The starting design is a 78-residue, four-helix minibinder that lies against its target, the PTS sugar transporter subunit IIA from Sutterellaceae, mainly through helices 1 and 2. All structures here are computed models, and every binding outcome is a prediction drawn from them, not a measurement.

Target sequence: MNTVASLLTLDSVALDLDLSSRKRVFEEAALLLEKNVGISHQAVFDALNARERLGSTCVGGSVAIPHGRIEGIDEMAVAILRTRSTVEMGSIDNRMARLFFVIAIPQNDAENYLDVLRQVATMLQDRDFKDKLLTAKTPMELCQLIGGWNPPESTDDTNDETSEEN

Starting design: SFREGFRELAAIDPDSAFELADQLINAFLRVTQEGGREEFDEAYDAYLRKLDELRERLSPESLRDLTAFAEELRRGAR

Co-folded model of the target and the binder:
């Protein structure tokens, strides 16, 4: 099971949200994480905004990966939100997102965050998979898509490569 | 591996380790989705400069692994 799937629960996925602003999305994500993990929603909301001020977490293709470091939590938490309409993430560059991978990060667990971020990056390079996430009809379907995703793996187990060219 | 090298970096300065990796990976994501090589090049250079500042506090293996990670991302950003 990939790292993203191991951090994702059905209750932390919300689809078809009627939200039209970045602030509303961040607030909803913070409330989901508070409900499901017990993290202060104010702490999550503040951390997401603090990180966004350093540079947009919109990565293109209708996807954003909002995240922030939070004191006093021991485990990383993930929420995935999808809105009915695209949401403007930045006013100047017209960046729009409707699929949000929201990550709450413990101060002392940055290595697990980096693994999650790398896996999301690899998922997003697969346009067919990204389209499946954007069109999944239920939270269960979305969790199953992510749970079934396998990162590209090394096959360096070729133990007897005889040269074809001799 | 990157994970092992990152763990050593974070043990020295967790805030710097997080910021460096976060900025580099986020810049990589944006360049692969939308272009914008300048942001990635800046993050890449800052990452390498910080590794050089910490050279004496990191094992040679960790320096090699952390540098290889950035180089792998750079190749993917072309």
């Amino acid at each position: 099971m990939n790292t993203v799937a191991s951090l994702l629960t059905l209750d932390s996925v919300a689809l078809d949200l009627d939200l039209s602003s970045r602030k509303r999305v961040f607030e909803e994500a913070a409330l989901l994480l508070e409900k499901n993990v017990g993290i202060s929603h104010q702490a999550v909301f503040d951390a997401l905004n603090a990180r966004e001020r350093l540079g947009s977490t919109c990565v293109g293709g209708s996807v954003a990966i909002p995240h922030g470091r939070i004191e006093g939590i021991d485990e990383m938490a993930v929420a995935i939100l999808r809105t009915r309409s695209t949401v403007e993430m930045g006013s100047i560059d017209n960046r729009m997102a409707r699929l949000f991978f929201v990550i709450a990060i413990p101060q002392n667990d940055a290595e697990n965050y980096l693994d999650v971020l790398r896996q999301v990056a690899t998922m997003l390079q697969d346009r067919d998979f990204k389209d499946k996430l954007l069109t999944a009809k239920t939270p269960m379907e979305l969790c199953q898509l992510i749970g079934g995703w396998n990162p590209p793996e090394s096959t360096d187990d070729t133990n007897d490569e005889t040269s074809e060219e001799n | 591996s990157f994970r092992e090298g990152f763990r050593e970096l974070a043990a020295i300065d967790p805030d710097s380790a997080f910021e460096l990796a976060d900025q580099l990976i986020n810049a990589f994501l944006r360049v692969t989705q939308e272009g914008g090589r300048e942001e990635f090049d800046e993050a890449y250079d800052a990452y390498l400069r910080k590794l050089d500042e910490l050279r004496e506090r990191l094992s040679p293996e960790s320096l090699r692994d952390l540098t290889a990670f950035a180089e792998e991302l750079r190749r993917g950003a072309r």

On the binder's helix 1, F2 and F6 rest on target L114, while R3 and R7 form salt bridges with target E111. Helix 2 runs from target R69, past Y113 and L117, to the loop around V59 and G60. From helix 4, binder F69 reaches target R118. Each trial is compared with the baseline, the best design up to that point.

Trial 1 makes two substitutions in helix 2, N26F and L29P. N26 only grazes target R51, T57, H67, Y113 and L117, while L29 packs against target V59 and A121. The variant ranks better and becomes the baseline. The pose shifts, and F26 settles against target T57, V59, I65, H67 and L117, whereas P29 merely brushes target Q125. A ring filling a largely nonpolar hollow is the likelier source of the gain, since proline tends to strain a helix, but the two are not tested apart.

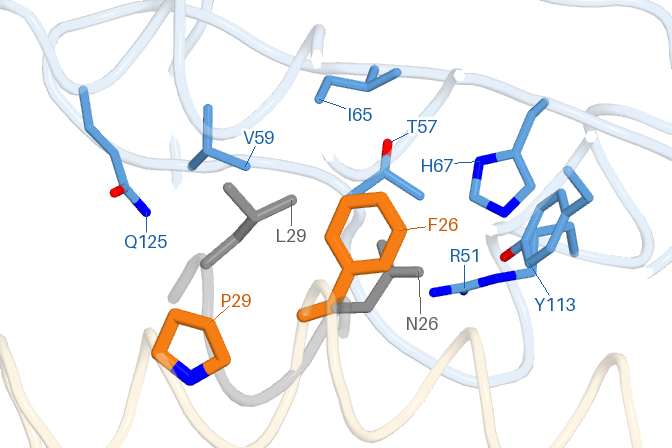
N26F and L29P near target V59, I65, H67 and Q125, with old side chains gray, new ones orange and target residues blue. Here and below, any dashes link polar atoms that lie close in one sampled model; some don't hold up in repeat predictions, and the text doesn't count them.

Trial 2 combines F6V with F26Y. F6 covers target A110, E111 and L114, and F26 occupies the hollow just described. Computed binding goes down. In a shifted pose, V6 no longer reaches A110, while Y26 keeps the ring's contacts and adds hydrogen bonds to target H67 and the backbone of I65. Either the lost bulk or the cost of burying a hydroxyl could be responsible.

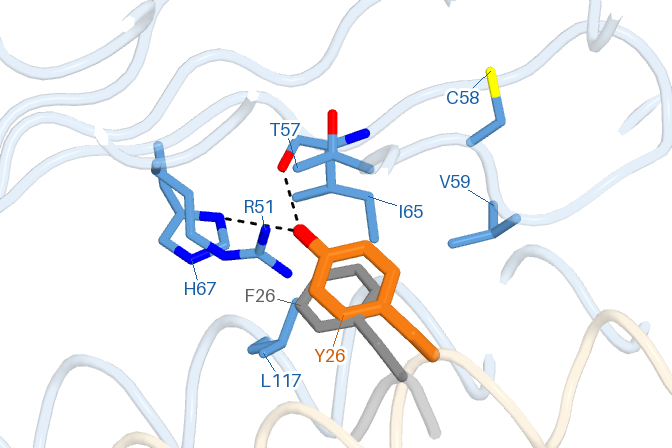
F26Y among target T57, V59, I65, H67 and L117.

Trial 3 tests R30V in helix 2. R30 hydrogen-bonds to the backbone of target S56 and C58, but also lies near the like charge of target R95. The ranking is essentially unchanged, and the baseline stays. V30 makes no lasting contact, so relief from repulsion may offset the lost bonds.

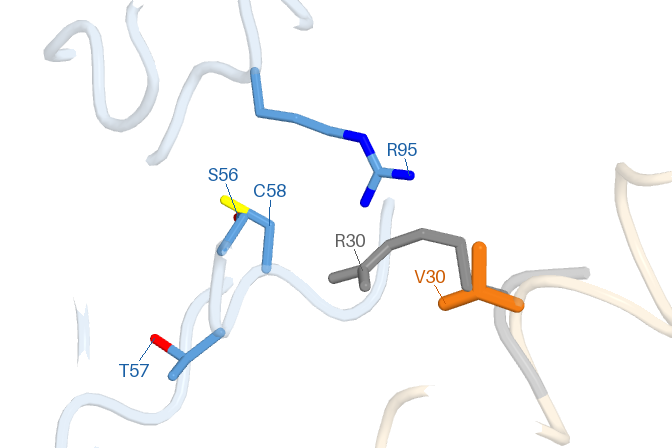
R30V beside target S56, C58 and R95.

Trial 4 brings D15L, F18V and D22L to helix 2. D15 pairs with target R69, and F18 lies across a target patch including R69, I105, A110 and Y113. D22 forms a salt bridge with target R51 and hydrogen bonds with H67 and Y113. This variant ranks far worse. It cannot be placed reliably on the target, so its contacts are unknown. Removing two charged partners and a large ring together may leave too little to position the helix.

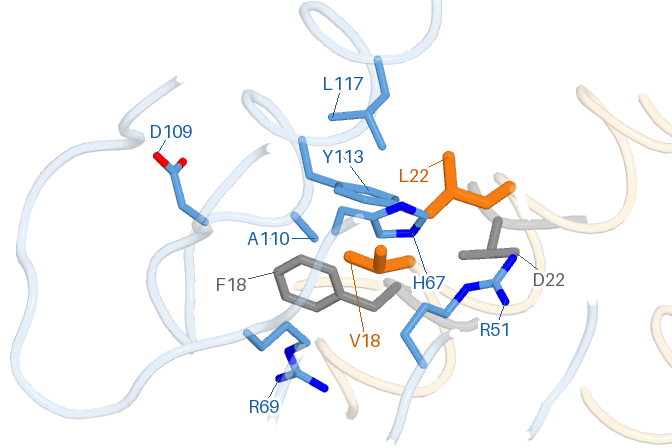
F18V and D22L, laid onto the baseline's pose, near target R51, H67, R69 and Y113.

In trial 5, helix 1 receives R3Q and A10I. R3 forms salt bridges with target E111 and D115, and A10 hardly reaches target A110. The pair is expected to reduce affinity. The pose moves and I10 now packs on A110, but Q3 only skims the two acids, and binder F6 and R7 stop packing on E111. Losing a positive charge beside an acidic patch is a plausible cause.

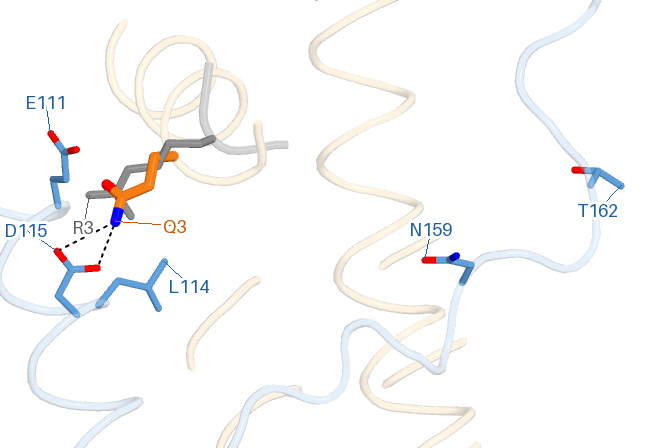
R3Q beside target E111, L114 and D115.

Trial 6 alters the start of helix 2 with P14I, A17M and F18M. P14 and A17 lightly touch the target around A110, while F18 covers its broad patch. The result ranks lower. Neither I14 nor M17 finds a steady partner in the shifted pose. M18 retains target R69, A110 and Y113 and adds L114, but loses I105, Q107 and D109. A flexible chain may suit this surface less well than a flat ring.

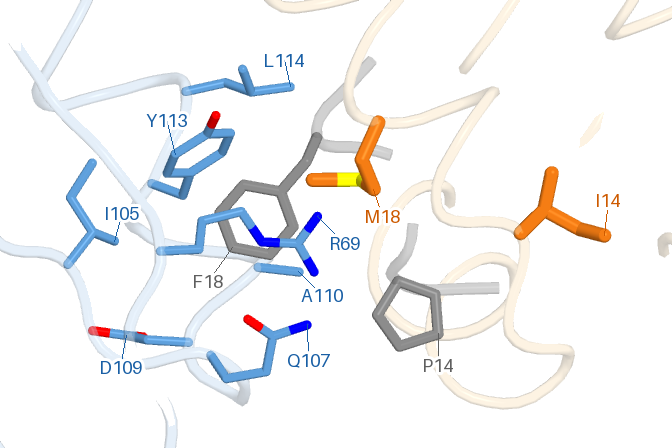
F18M and P14I near target R69, I105, A110 and Y113.

Trial 7 is G76R, at a helix 4 position with no steady target contact. The substitution is expected to enhance affinity and is carried forward. R76 also lacks a stable partner in this model, so the contacts do not explain the gain. Replacing glycine may simply steady the end of the helix.

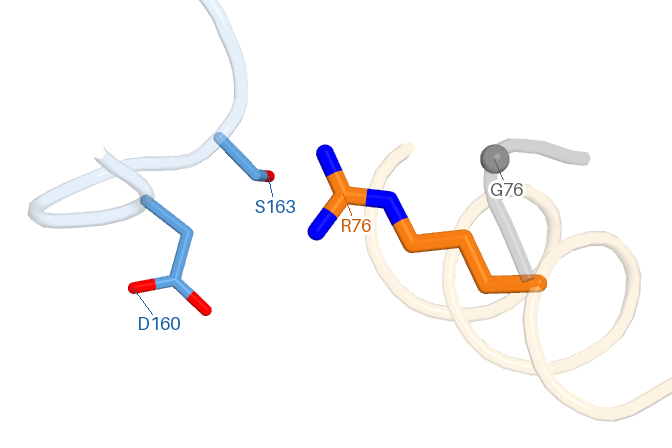
G76R with target D160 and S163.

Trial 8 makes P29I, where the proline holds no lasting contact with the target. Computed binding stays about level, and the substitution is not kept. I29 packs on target V59 and A121, but binder F18 loses target Q107 and binder A21 loses target Y113. Gains at one end of helix 2 may be cancelled at the other.

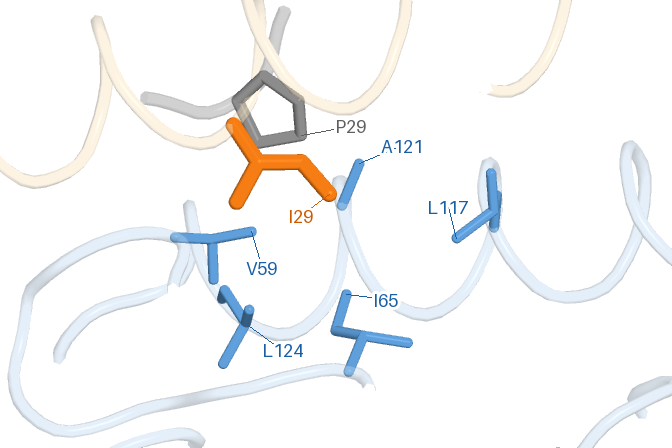
P29I near target V59 and A121, with the old binder laid onto the new pose.

Trial 9 joins D22V, P29I and L48V. D22 is bonded to target R51, H67 and Y113, while P29 and helix 3's L48 have no steady target partners. The variant ranks higher, and all three substitutions enter the baseline. The pose shifts, V22 packs on target Y113 and L117, and I29 on target V59 and A121; V48 stays out of the interface. Binder R3 gains a hydrogen bond to target N112, while F18's patch narrows. Since P29I alone was neutral, the gain probably needs at least one of the other changes. Valine may help by sparing the cost of stripping water from an aspartate.

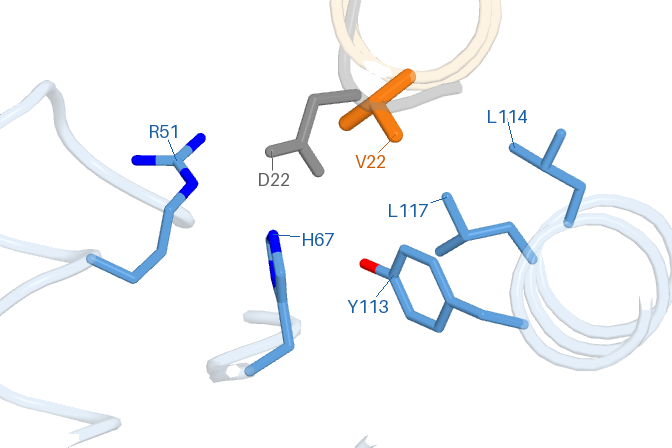
D22V among target R51, H67, Y113 and L117.

Trial 10 tries Y44F in helix 3, where the tyrosine has no regular contact with the target. The ranking holds steady, so the baseline is retained. F44 makes no such contact either, and the hydroxyl appears dispensable.

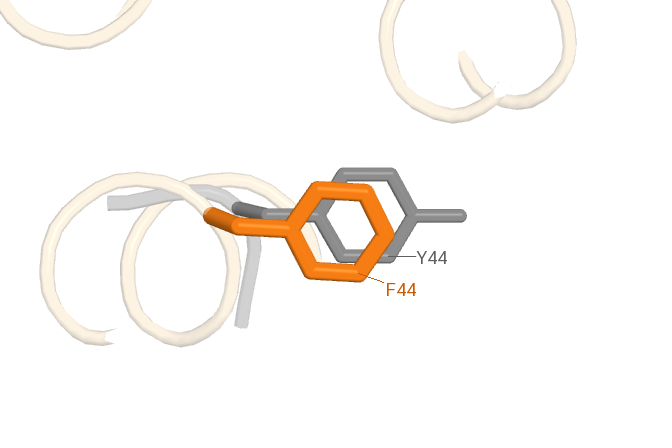
Y44F, with no target residue close enough to be drawn.

In trial 11, A21G removes a helix 2 methyl group that rests on target L114. Predicted affinity is much the same, and A21 stays. G21 scarcely touches L114, and binder F6 slips off target A110 and E111, suggesting that these contacts have some slack.

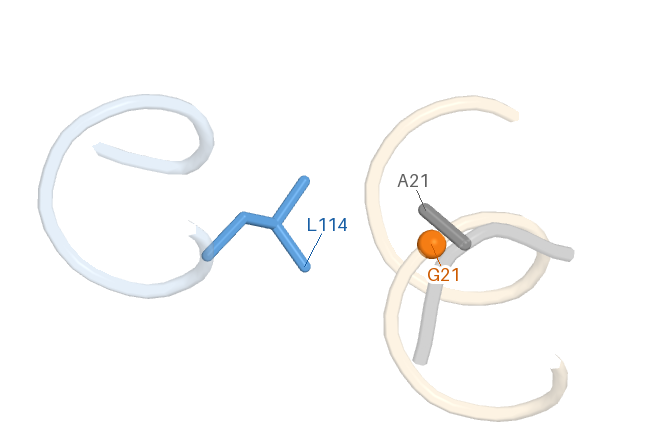
A21G next to target L114.

Trial 12 pairs F18E with R76V. F18 packs on target R69, A110 and Y113, and in the present baseline R76 hydrogen-bonds to target T122 and Q125. Computed binding falls. E18 gains a salt bridge with R69 and keeps Y113 but loses A110, while V76 only grazes Q125. An exposed ion pair may be a poor exchange for aromatic packing, though R76V could contribute too.

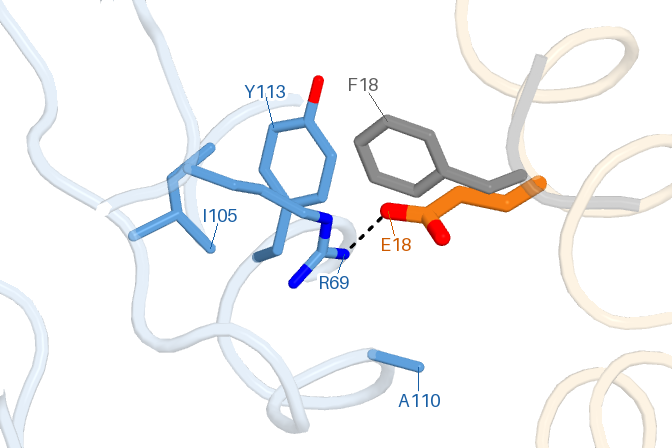
F18E near target R69, A110 and Y113.

Trial 13 introduces F2Y, F26Y and E34V. F2 lies on target L114 and R118, F26 fills its hollow, and E34 touches target G60 and pairs with target R95. Together they rank worse. Y2 keeps only R118, and V34 only G60. Y26 again hydrogen-bonds to target H67 and the I65 backbone, this time without packing on them. Both variants containing Y26 rank lower, which hints that the hollow prefers a nonpolar ring, but neither isolates it.

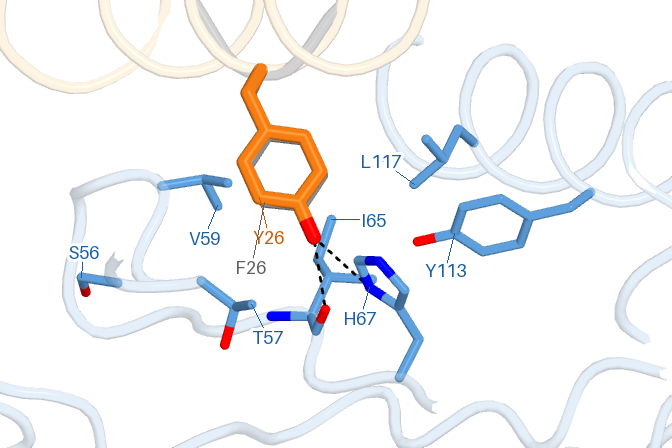
F26Y beside target T57, V59, I65 and H67.

Trial 14 makes R3I, V22D and I29L. R3 engages target E111, N112 and D115, V22 rests on target Y113 and L117, and I29 on target V59 and A121. The set is expected to reduce affinity sharply. I3 keeps only packing on E111, D22 recovers its polar bonds to target R51, H67 and Y113, and L29 touches the same residues as I29. Binder F28, T32 and R76 lose target A121, Q125 and T122, respectively. Lost charge pairing and a partly buried aspartate may compound each other, consistent with trials 5 and 9.

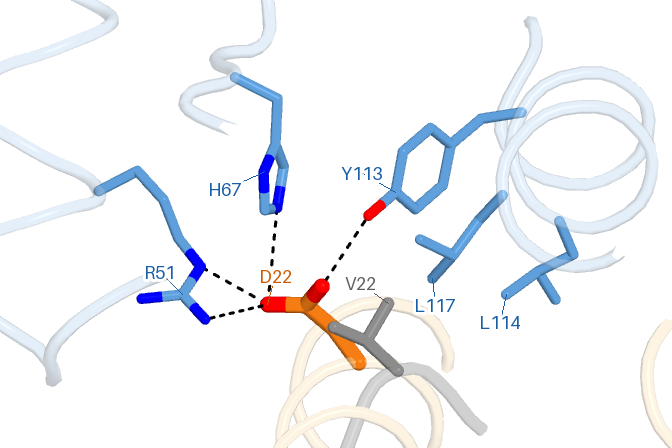
V22D among target R51, H67, Y113 and L117.

Trial 15 places prolines in a loop and in helix 3, through G36P and E56P. Neither original residue touches the target steadily. The variant ranks about level and is set aside. The prolines make no lasting contacts, and binder E34 lets go of target G60 and R95, suggesting that its salt bridge adds little.

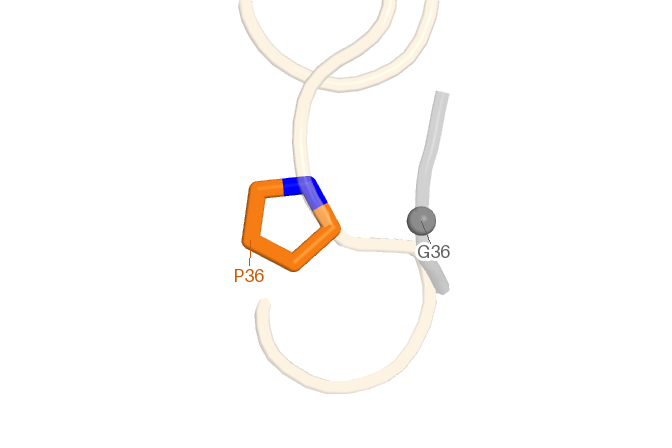
G36P, with no target residue within drawing range.

Trial 16 combines F2E and F26H. F2 rests on target L114 and R118, and F26 on target T57, V59, I65, H67 and L117. Computed binding goes down. E2 forms a salt bridge with R118 but leaves L114, and H26 no longer packs on I65 or H67. A smaller, more polar ring probably fills the hollow less well, although the new charge may share the blame.

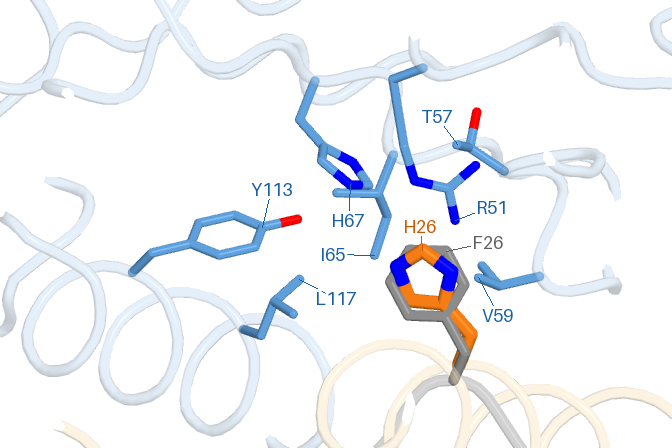
F26H near target T57, V59, I65, H67 and L117.

Trial 17 makes F2H, E39G and R78E. F2 contacts target L114 and R118, E39 in helix 3 brushes target R95, and terminal R78 has no steady partner. There is no clear change in rank, so the baseline stands. H2 packs on and hydrogen-bonds to R118, while G39 and E78 make no lasting contact. Position 2 appears able to give up L114, which binder F18 now touches.

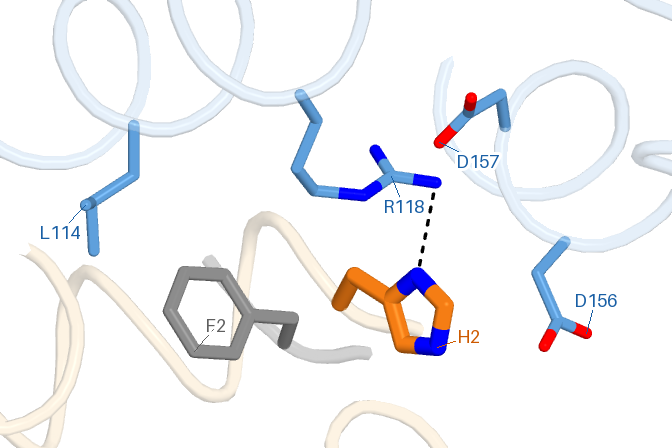
F2H beside target L114 and R118.

Trial 18 is R76D, replacing the arginine that hydrogen-bonds to target T122 and Q125. Predicted affinity barely moves, and R76 is retained. D76 has no steady target contact, so neither those bonds nor the positive charge seems essential.

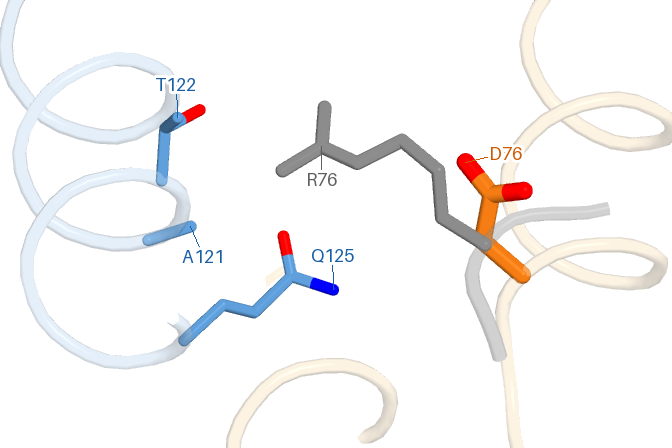
R76D near target A121, T122 and Q125.

The best design overall is the one from trial 9, carrying D22V, N26F, L29I, L48V and G76R relative to the start. It ranks far better than the starting design, and its interface is modeled with confidence.

Final design: SFREGFRELAAIDPDSAFELAVQLIFAFIRVTQEGGREEFDEAYDAYVRKLDELRERLSPESLRDLTAFAEELRRRAR

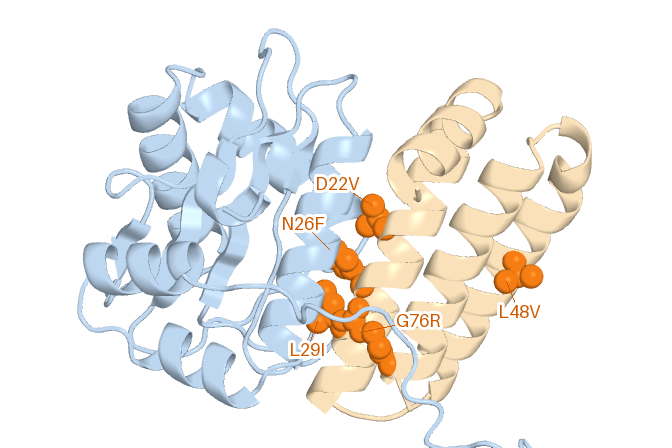
The final complex, with the target pale blue, the binder pale orange and side chains that differ from the start as orange spheres.

The predictions favor a nonpolar face along the binder's helix 2. That means phenylalanine at 26 in the hollow formed by target T57, V59, I65, H67 and L117, another at 18 over target R69, A110 and Y113, valine at 22 on target Y113 and L117, and isoleucine at 29 on target V59 and A121. On helix 1, they favor arginine at 3 facing target E111 and D115, with phenylalanine at 6 over target L114. Most of these preferences come from grouped substitutions, so the share of each remains uncertain.

Binder positions 2, 21, 30, 44 and 76 each tolerate at least one replacement. The changes to avoid, by these predictions, are polar rings at 26, loss of the ring at 18 or the charge at 3, and a return to aspartate at 22. On this target, a new hydrogen bond or salt bridge is not expected to make up for lost packing along the central nonpolar face.